Engineer: The target is the broad specificity phosphatase PhoE from Rhodobacterales.

Target sequence: MRVFYLSHPQIALDRQVPVPRWGLNHQGRLRLEAALSMSWHRKITRIVSSTESKAMETAAHFAEAKSLPLTAFPELHENDRSATGFLPPEEFEAVADAFFAHPDKSIRGWEPARRAQARVIAAVGQVLDGHETGDVLICGHGGVGTLLMLSLAGKPISRDADQPAGGGNLFAFDPESRALLFGWTPLEEMPPL

Starting nanobody sequence: EVQLVESGGGVVQPGGSLRLSCAASGFISSNESLSWVRQAPGKGPEWVSSIILRNGTTLYADSVKGRFTISRDNSKNTLYLQMNSLRPEDTALYYCAKEGKYYPGLFDYSSQGTLVTVSS

Modelled complex:
């Protein structure tokens, strides 16, 4: 029995709506369509996401193909960055570096990394409470996903563990022991069948 | 700072071929990807192809799959797009772009673009 954590893939930027309401772009959807033929998700019996549009769209792709219900958990949301909103890429990278480097501080008003880590750990605990049988798919985000993965690996918060570019990366862990089975892996590196 | 400079655009007849090049300078992490994007007159940007630098995996939009090939020469730090069986609807400004870790699908650096015109 395994838990897969999948970050959403490429998004469509829409400056007229808040970032949590952004959906997937064409490239992101194509990557998910290609992933449906892979073997890693064949034993999934539960599909869960955050309430952010991009994560829900990612989860819905698998839920529809498998005829499984999709459950959303608000506390699985990405690190709260609403204090800055959208940042140009260069500025975002500097703030993200500081966020990981100073996990107990609020950088530019962002939710501190250690607080976000505690939140996502607790949310995953609620997701897995009363879990029956089969594998679980959790669709979420790269920021809090990295924080969760580091906790499962028993490692300190560091940006060195950040996901590969483009999103659409997954890691897996044992729900009973909470041991990390493998770290961030792009969907394309998973076995095709 | 990353800089991307593209070349190889021009005018070609339907069914013809062109090869675009994109010279990259500056540091690009293996956890990043390089992409070709095009913008046809009066339309928004359309993603064409990407290469994942970590393992060389290639991705293509349905509209170009089987006709276009993305590749990279690591020794020259150069990205290529081989475009075969060109159609009038491939007419666009083509540019290369780098996708950072930030928002997936958002480019942090892009080139200025080179015009490809497919006309009879």
């Amino acid at each position: 029995m395994r838990v897969f954590y999948l970050s959403h893939p490429q998004i469509a930027l829409d400056r007229q709506v808040p970032v949590p309401r952004w959906g997937l772009n064409h490239q992101g959807r194509l990557r998910l369509e290609a992933a449906l033929s892979m073997s890693w998700h064949r034993k999934i019996t539960r599909i869960v996401s955050s309430t952010e549009s991009k994560a829900m769209e990612t989860a819905a792709h698998f839920a529809e193909a498998k005829s499984l219900p999709l459950t959303a958990f608000p506390e699985l949301h990405e690190n709260d960055r609403s204090a800055t909103g959208f940042l140009p890429p260069e500025e975002f990278e500097a703030v993200a570096d500081a966020f990981f480097a100073h996990p107990d501080k609020s950088i530019r008003g962002w939710e501190p990394a250690r607080r976000a880590q505690a939140r996502v750990i607790a949310a995953v605990g609620q997701v897995l409470d009363g879990h029956e049988t089969g594998d679980v798919l959790i669709c979420g985000h790269g920021g809090v996903g990295t924080l969760l993965m580091l906790s499962l690996a028993g490692k300190p918060i560091s940006r060195d563990a950040d996901q590969p570019a483009g999103g659409g990366n997954l890691f897996a862990f044992d729900p009973e022991s909470r041991a990390l089975l493998f770290g961030w892996t792009p969907l394309e590196e998973m076995p095709p069948l | 700072e990353v800089q991307l400079v593209e070349s190889g655009g021009g005018v070609v007849q339907p069914g013809g071929s062109l090869r675009l090049s994109c010279a990259a300078s500056g540091f690009i992490s293996s956890n990043e990807s390089l992409s070709w994007v095009r913008q046809a007159p009066g339309k928004g940007p359309e993603w064409v192809s990407s290469i994942i630098l970590r393992n060389g995996t290639t991705l293509y939009a349905d509209s170009v799959k089987g006709r276009f090939t993305i590749s990279r020469d690591n020794s020259k730090n150069t990205l290529y797009l081989q475009m075969n069986s060109l159609r009038p609807e491939d007419t666009a400004l083509y540019y290369c772009a780098k996708e950072g870790k930030y928002y997936p699908g958002l480019f942090d650096y892009s080139s200025q673009g080179t015009l490809v015109t497919v006309s009879s």

Analyst: All structures and effects on binding here are computed estimates, untested by experiment.

Engineer: Numbering each chain sequentially, what does the binder substitution Tyr103 to His do?

Analyst: It is predicted to weaken binding. Tyrosine lies against target Ile11, Val19, Trp22 and Phe86, a hydrophobic patch that may suit a smaller, more polar ring less well. The variant cannot be placed reliably, so its contacts are unknown.

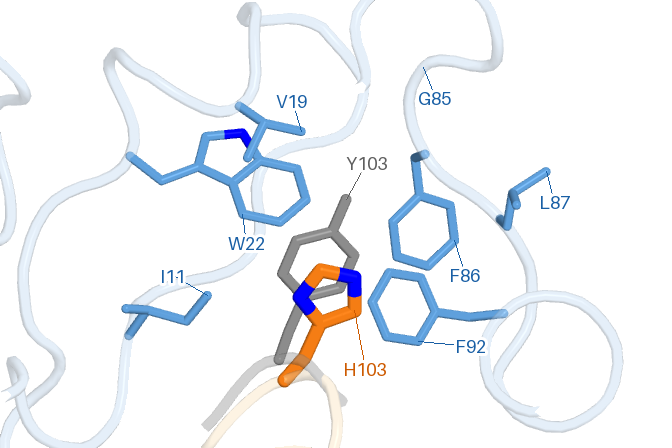
Tyr103 to His near target Ile11, Trp22 and Phe86, with the old side chain gray, the new orange and target residues blue. Throughout, dashed lines are the polar contacts of just the one model drawn; only those that persist from model to model count as bonds in the text.

Engineer: What about Ser33 to Val?

Analyst: That is predicted to improve binding, and it becomes the reference. Serine has no consistent partner, whereas valine rests on target Ala165, probably adding a small hydrophobic contact.

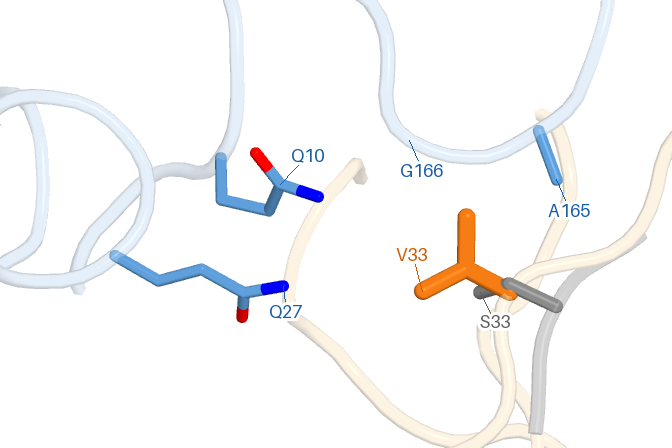
Ser33 to Val near target Ala165 and Gly166.

Engineer: And Gly100 to Glu with Tyr102 to Met?

Analyst: The pair is far inferior by the score. In the reference, Gly100 grazes target Glu93 and Ala165, while Tyr102 meets target Arg81, Phe92, Ala96, Phe100 and Gly143. The variant has no dependable placement. Repulsion from Glu93 is plausible, but neither substitution is isolated.

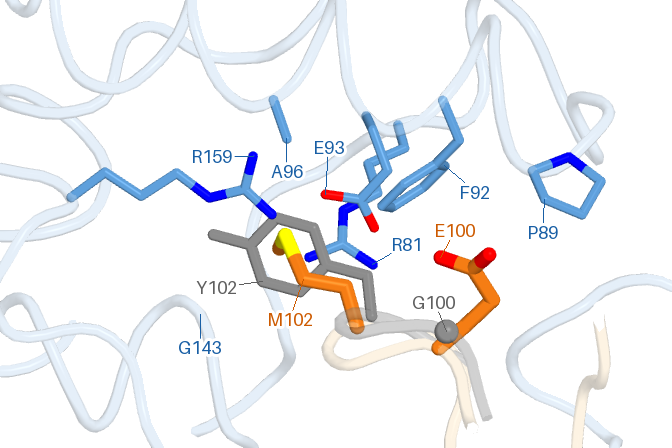
Gly100 to Glu and Tyr102 to Met near target Phe92 and Glu93.

Engineer: How about Tyr102 to Ile with Pro104 to His?

Analyst: They are predicted to impair binding severely. Proline nestles against target His8, Gln10, Gly166 and Gly167, with a backbone hydrogen bond to Ile11. Histidine may not fit there, but the model is too uncertain to show the cause.

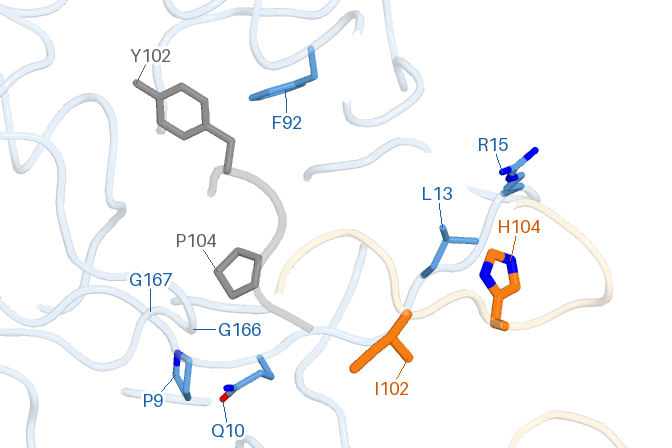
Tyr102 to Ile and Pro104 to His, overlaid on the reference pose, near target Gln10 and Phe92.

Engineer: Suppose Pro104 to His comes with Arg54 to Trp?

Analyst: This too is predicted to be strongly deleterious. It removes both the proline and an arginine that touches target Pro186 and forms a salt bridge with Glu189. No trustworthy pose emerges, and either change could be responsible.

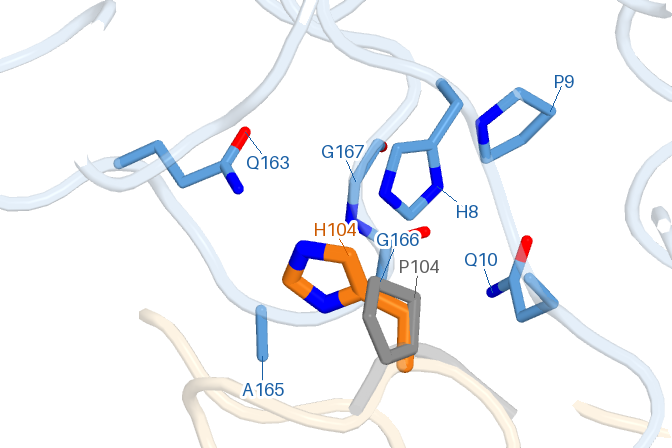
Pro104 to His near target His8, Gln10 and Gly166.

Engineer: What happens with Tyr102 to Gly?

Analyst: The variant is superior by the score and becomes the reference, retaining Val33. The ring's contacts around target Phe92 and Ala96 give way to a hydrogen bond from the glycine backbone to target Glu93. Binder Glu99 also gains one to target Gly166. Glycine may let the loop settle more comfortably.

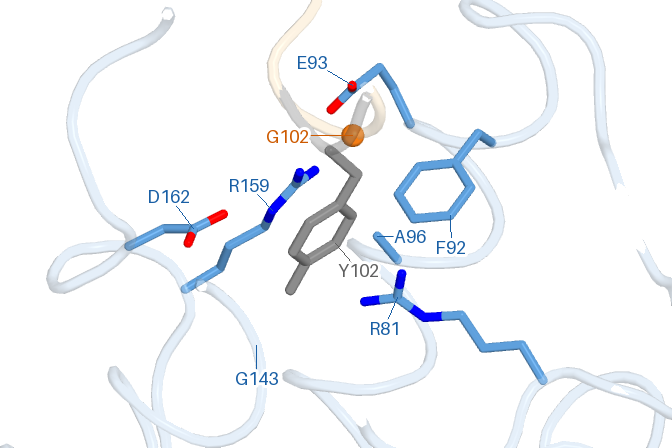
Tyr102 to Gly near target Phe92, Glu93 and Ala96.

Engineer: And Arg54 to His?

Analyst: Binding is predicted to weaken. Histidine still touches target Pro186, but the salt bridge to Glu189 becomes a hydrogen bond, and the bond to the target's Trp184 backbone disappears. Arginine's reach and charge seem useful here.

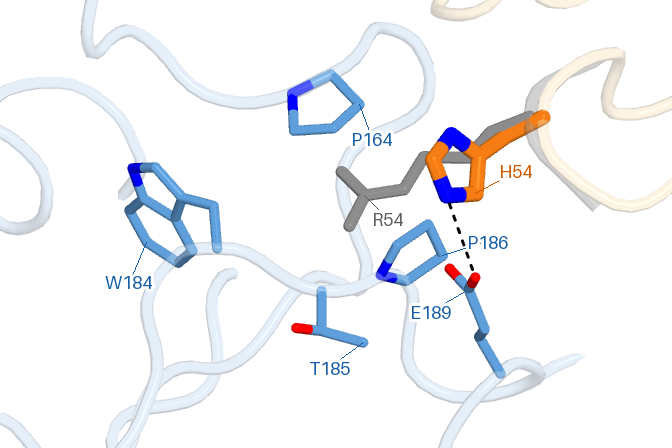
Arg54 to His near target Trp184, Pro186 and Glu189.

Engineer: How does Tyr103 to Ala fare?

Analyst: It is far inferior by the score. Tyrosine contacts target Ile11, Trp22, Phe86 and Phe92 and hydrogen-bonds to the Leu87 backbone. Alanine only brushes Phe92, presumably leaving that hydrophobic surface poorly covered.

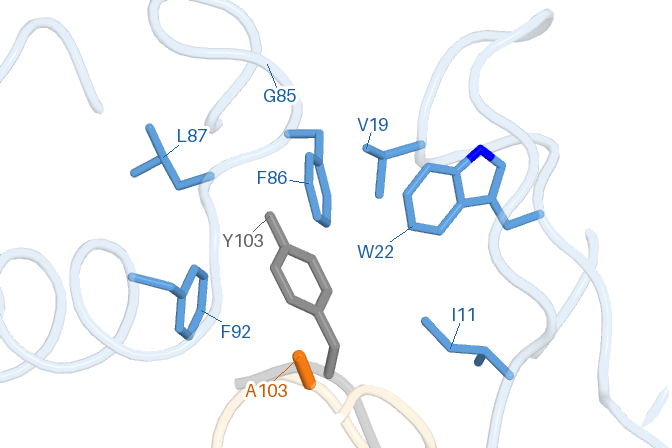
Tyr103 to Ala near target Trp22, Phe86 and Phe92.

Engineer: What about Glu99 to Gln?

Analyst: It is predicted to weaken binding greatly. Glutamate hydrogen-bonds to target Gln10 and the Gly166 backbone. Glutamine keeps the Gln10 bond but trades Gly166 for Gln27, and binder Lys101 loses its backbone bond to target Glu93. A charged hydrogen-bond acceptor may anchor this loop better than an amide.

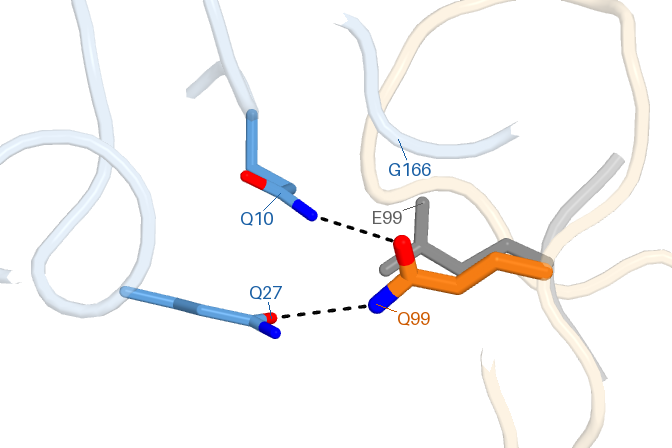
Glu99 to Gln near target Gln10, Gln27 and Gly166.

Engineer: And Asp108 to Glu?

Analyst: That is predicted to be strongly deleterious. The longer side chain reaches target Pro89, which aspartate only skims, but binder Val33 and Trp47 lose touch with target Ala165 and His26, respectively. The binder may shift, though these contacts hardly explain so large an effect.

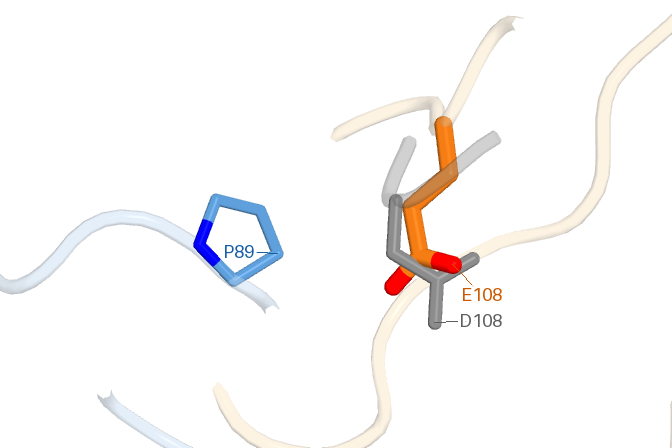
Asp108 to Glu near target Pro89.

Engineer: What does Gly102 to Lys do?

Analyst: It is predicted to impair binding sharply. Lysine keeps the backbone bond to target Glu93, meets Phe92 and Ala96, and forms a salt bridge with Asp162. However, it approaches the target's positive Arg81, and binder Glu99 loses its bond to target Gly166. Those costs apparently outweigh the gains.

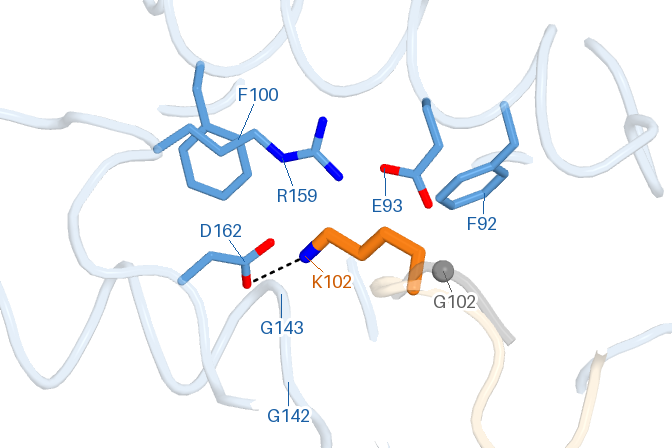
Gly102 to Lys near target Phe92, Glu93 and Asp162.

Engineer: How about Asn55 to Ser with Gly100 to Ala?

Analyst: Together they are predicted to strengthen binding, and both enter the reference. Serine settles against target Glu188 and alanine against target Glu93, where the old residues made only glancing contact. Binder Tyr103 gains target Pro89 while leaving Ile11 and Trp22. Closer fit may help, but neither substitution can be credited alone.

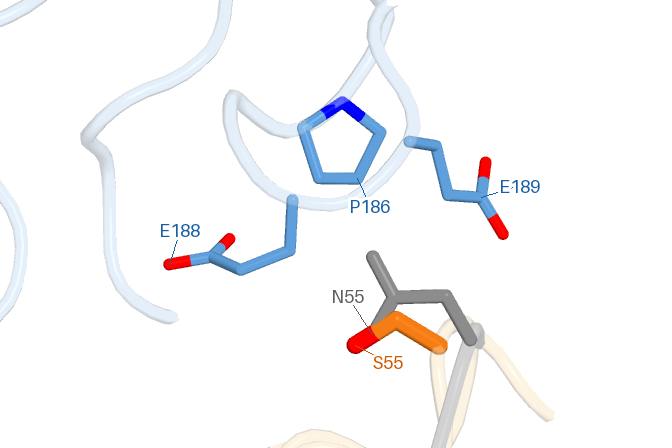
Asn55 to Ser near target Pro186, Glu188 and Glu189.

Engineer: In that background, what about Gly102 to Tyr?

Analyst: The variant is inferior by the score. Tyrosine touches target Phe92 and hydrogen-bonds to Arg159 and Asp162, but binder positions 100 to 102 lose their hold on target Glu93. As with lysine, a large side chain seems to gain contacts at its neighbors' expense.

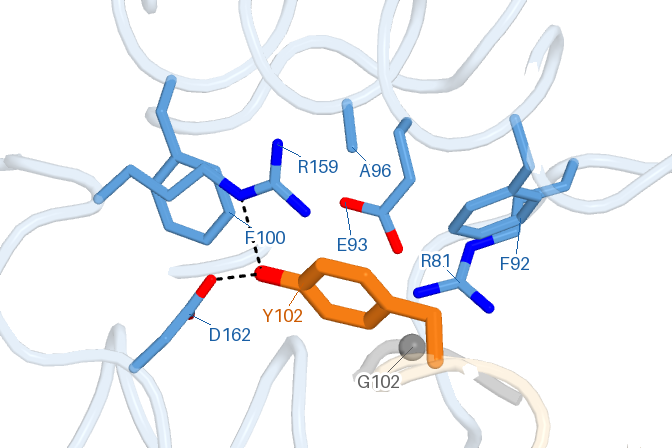
Gly102 to Tyr near target Phe92, Arg159 and Asp162.

Engineer: And Pro104 to Leu?

Analyst: Binding is predicted to weaken markedly. Leucine preserves the backbone bond to target Ile11 and contact with Gly166, but loses His8, Gln10 and Gly167. Proline's compact ring probably matches this site better.

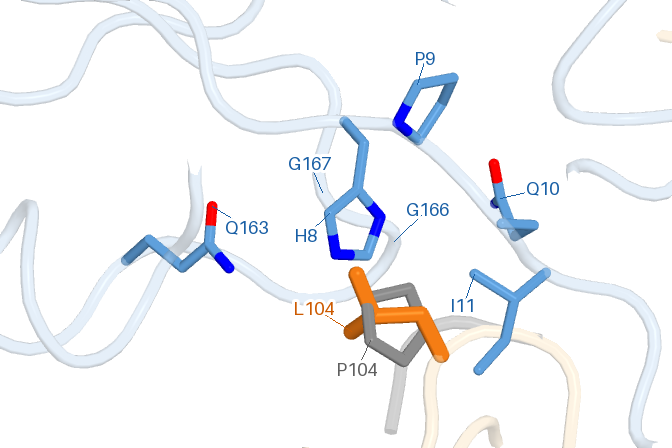
Pro104 to Leu near target His8, Gln10 and Gly167.

Engineer: What of Gly102 to Tyr with Tyr103 to Gln?

Analyst: The combination is predicted to be deleterious. Tyr102 touches target Phe92, Glu93 and Asp162, but the loop's backbone bonds to Glu93 vanish. Gln103 keeps the bond to target Leu87 while losing the ring's contacts with Phe86, Pro89 and Phe92. Tyr102 alone is already inferior by the score, so glutamine's share is unclear.

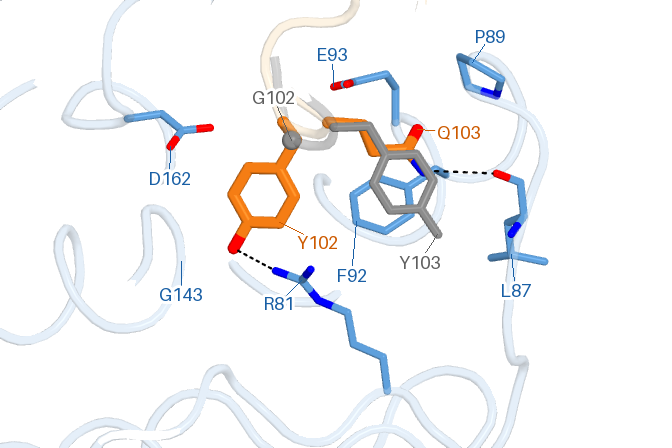
Gly102 to Tyr and Tyr103 to Gln near target Leu87, Phe92 and Glu93.

Engineer: How does Val33 to Ile compare?

Analyst: It is predicted to be about neutral, so valine stays. Both rest on target Ala165, and the extra carbon appears to offer no net advantage.

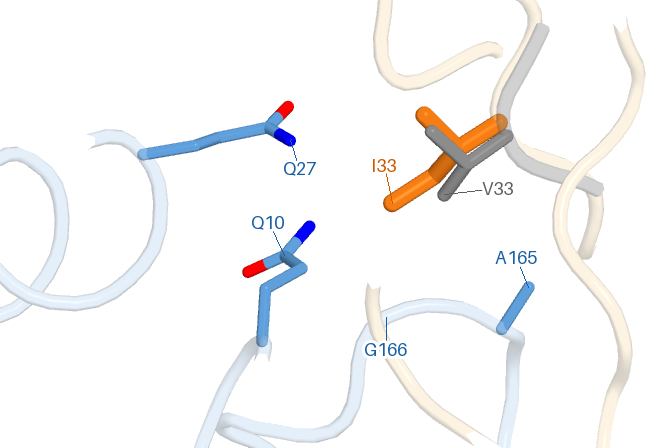
Val33 to Ile near target Gln27 and Ala165.

Engineer: And Ile52 to Leu?

Analyst: This is predicted to be beneficial and joins the reference. Both isomers lie against target Arg31, so the contacts do not explain the gain.

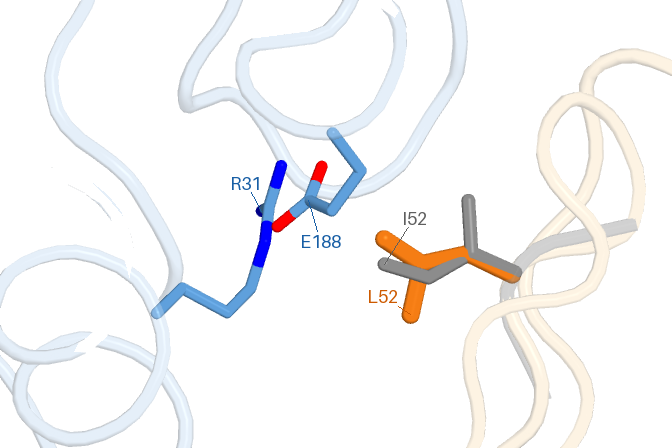
Ile52 to Leu near target Arg31 and Glu188.

Engineer: Which design ranks highest overall?

Analyst: The one combining Ser33 to Val, Ile52 to Leu, Asn55 to Ser, Gly100 to Ala and Tyr102 to Gly. It is far superior to the start by the score, and its interface is modeled with confidence.

Final sequence: EVQLVESGGGVVQPGGSLRLSCAASGFISSNEVLSWVRQAPGKGPEWVSSILLRSGTTLYADSVKGRFTISRDNSKNTLYLQMNSLRPEDTALYYCAKEAKGYPGLFDYSSQGTLVTVSS

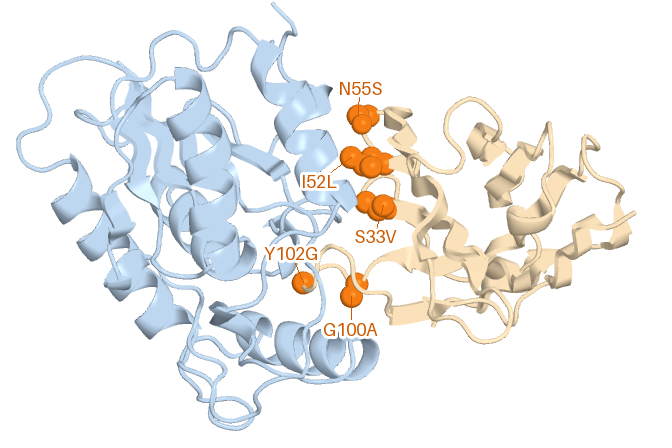
The final complex, with the target pale blue, the binder pale orange and side chains that differ from the start as orange spheres.

Engineer: What does this target want from a binder?

Analyst: The predictions favor an interface built around binder positions 99 to 104. That means glutamate at 99 for target Gln10 and Gly166, tyrosine at 103 for target Phe86, Leu87 and Phe92, and proline at 104 for target His8 and Gln10. Glycine is preferred at 102, where the backbone bonds to target Glu93.

Around that loop, they favor a modest hydrophobic side chain at 33 against target Ala165, leucine at 52 against Arg31, and arginine at 54 for Glu189. Binder Ser55 and Ala100 are supported only as a pair. Binder Trp47, Ser50 and Leu59 meet the target helix around Gln27, but no variant probes them.

The predictions argue against bulk at 102, histidine or alanine at 103, leucine at 104, histidine at 54, and even the conservative-looking glutamine at 99 or glutamate at 108. A new contact can come with weaker predicted binding when existing ones are lost.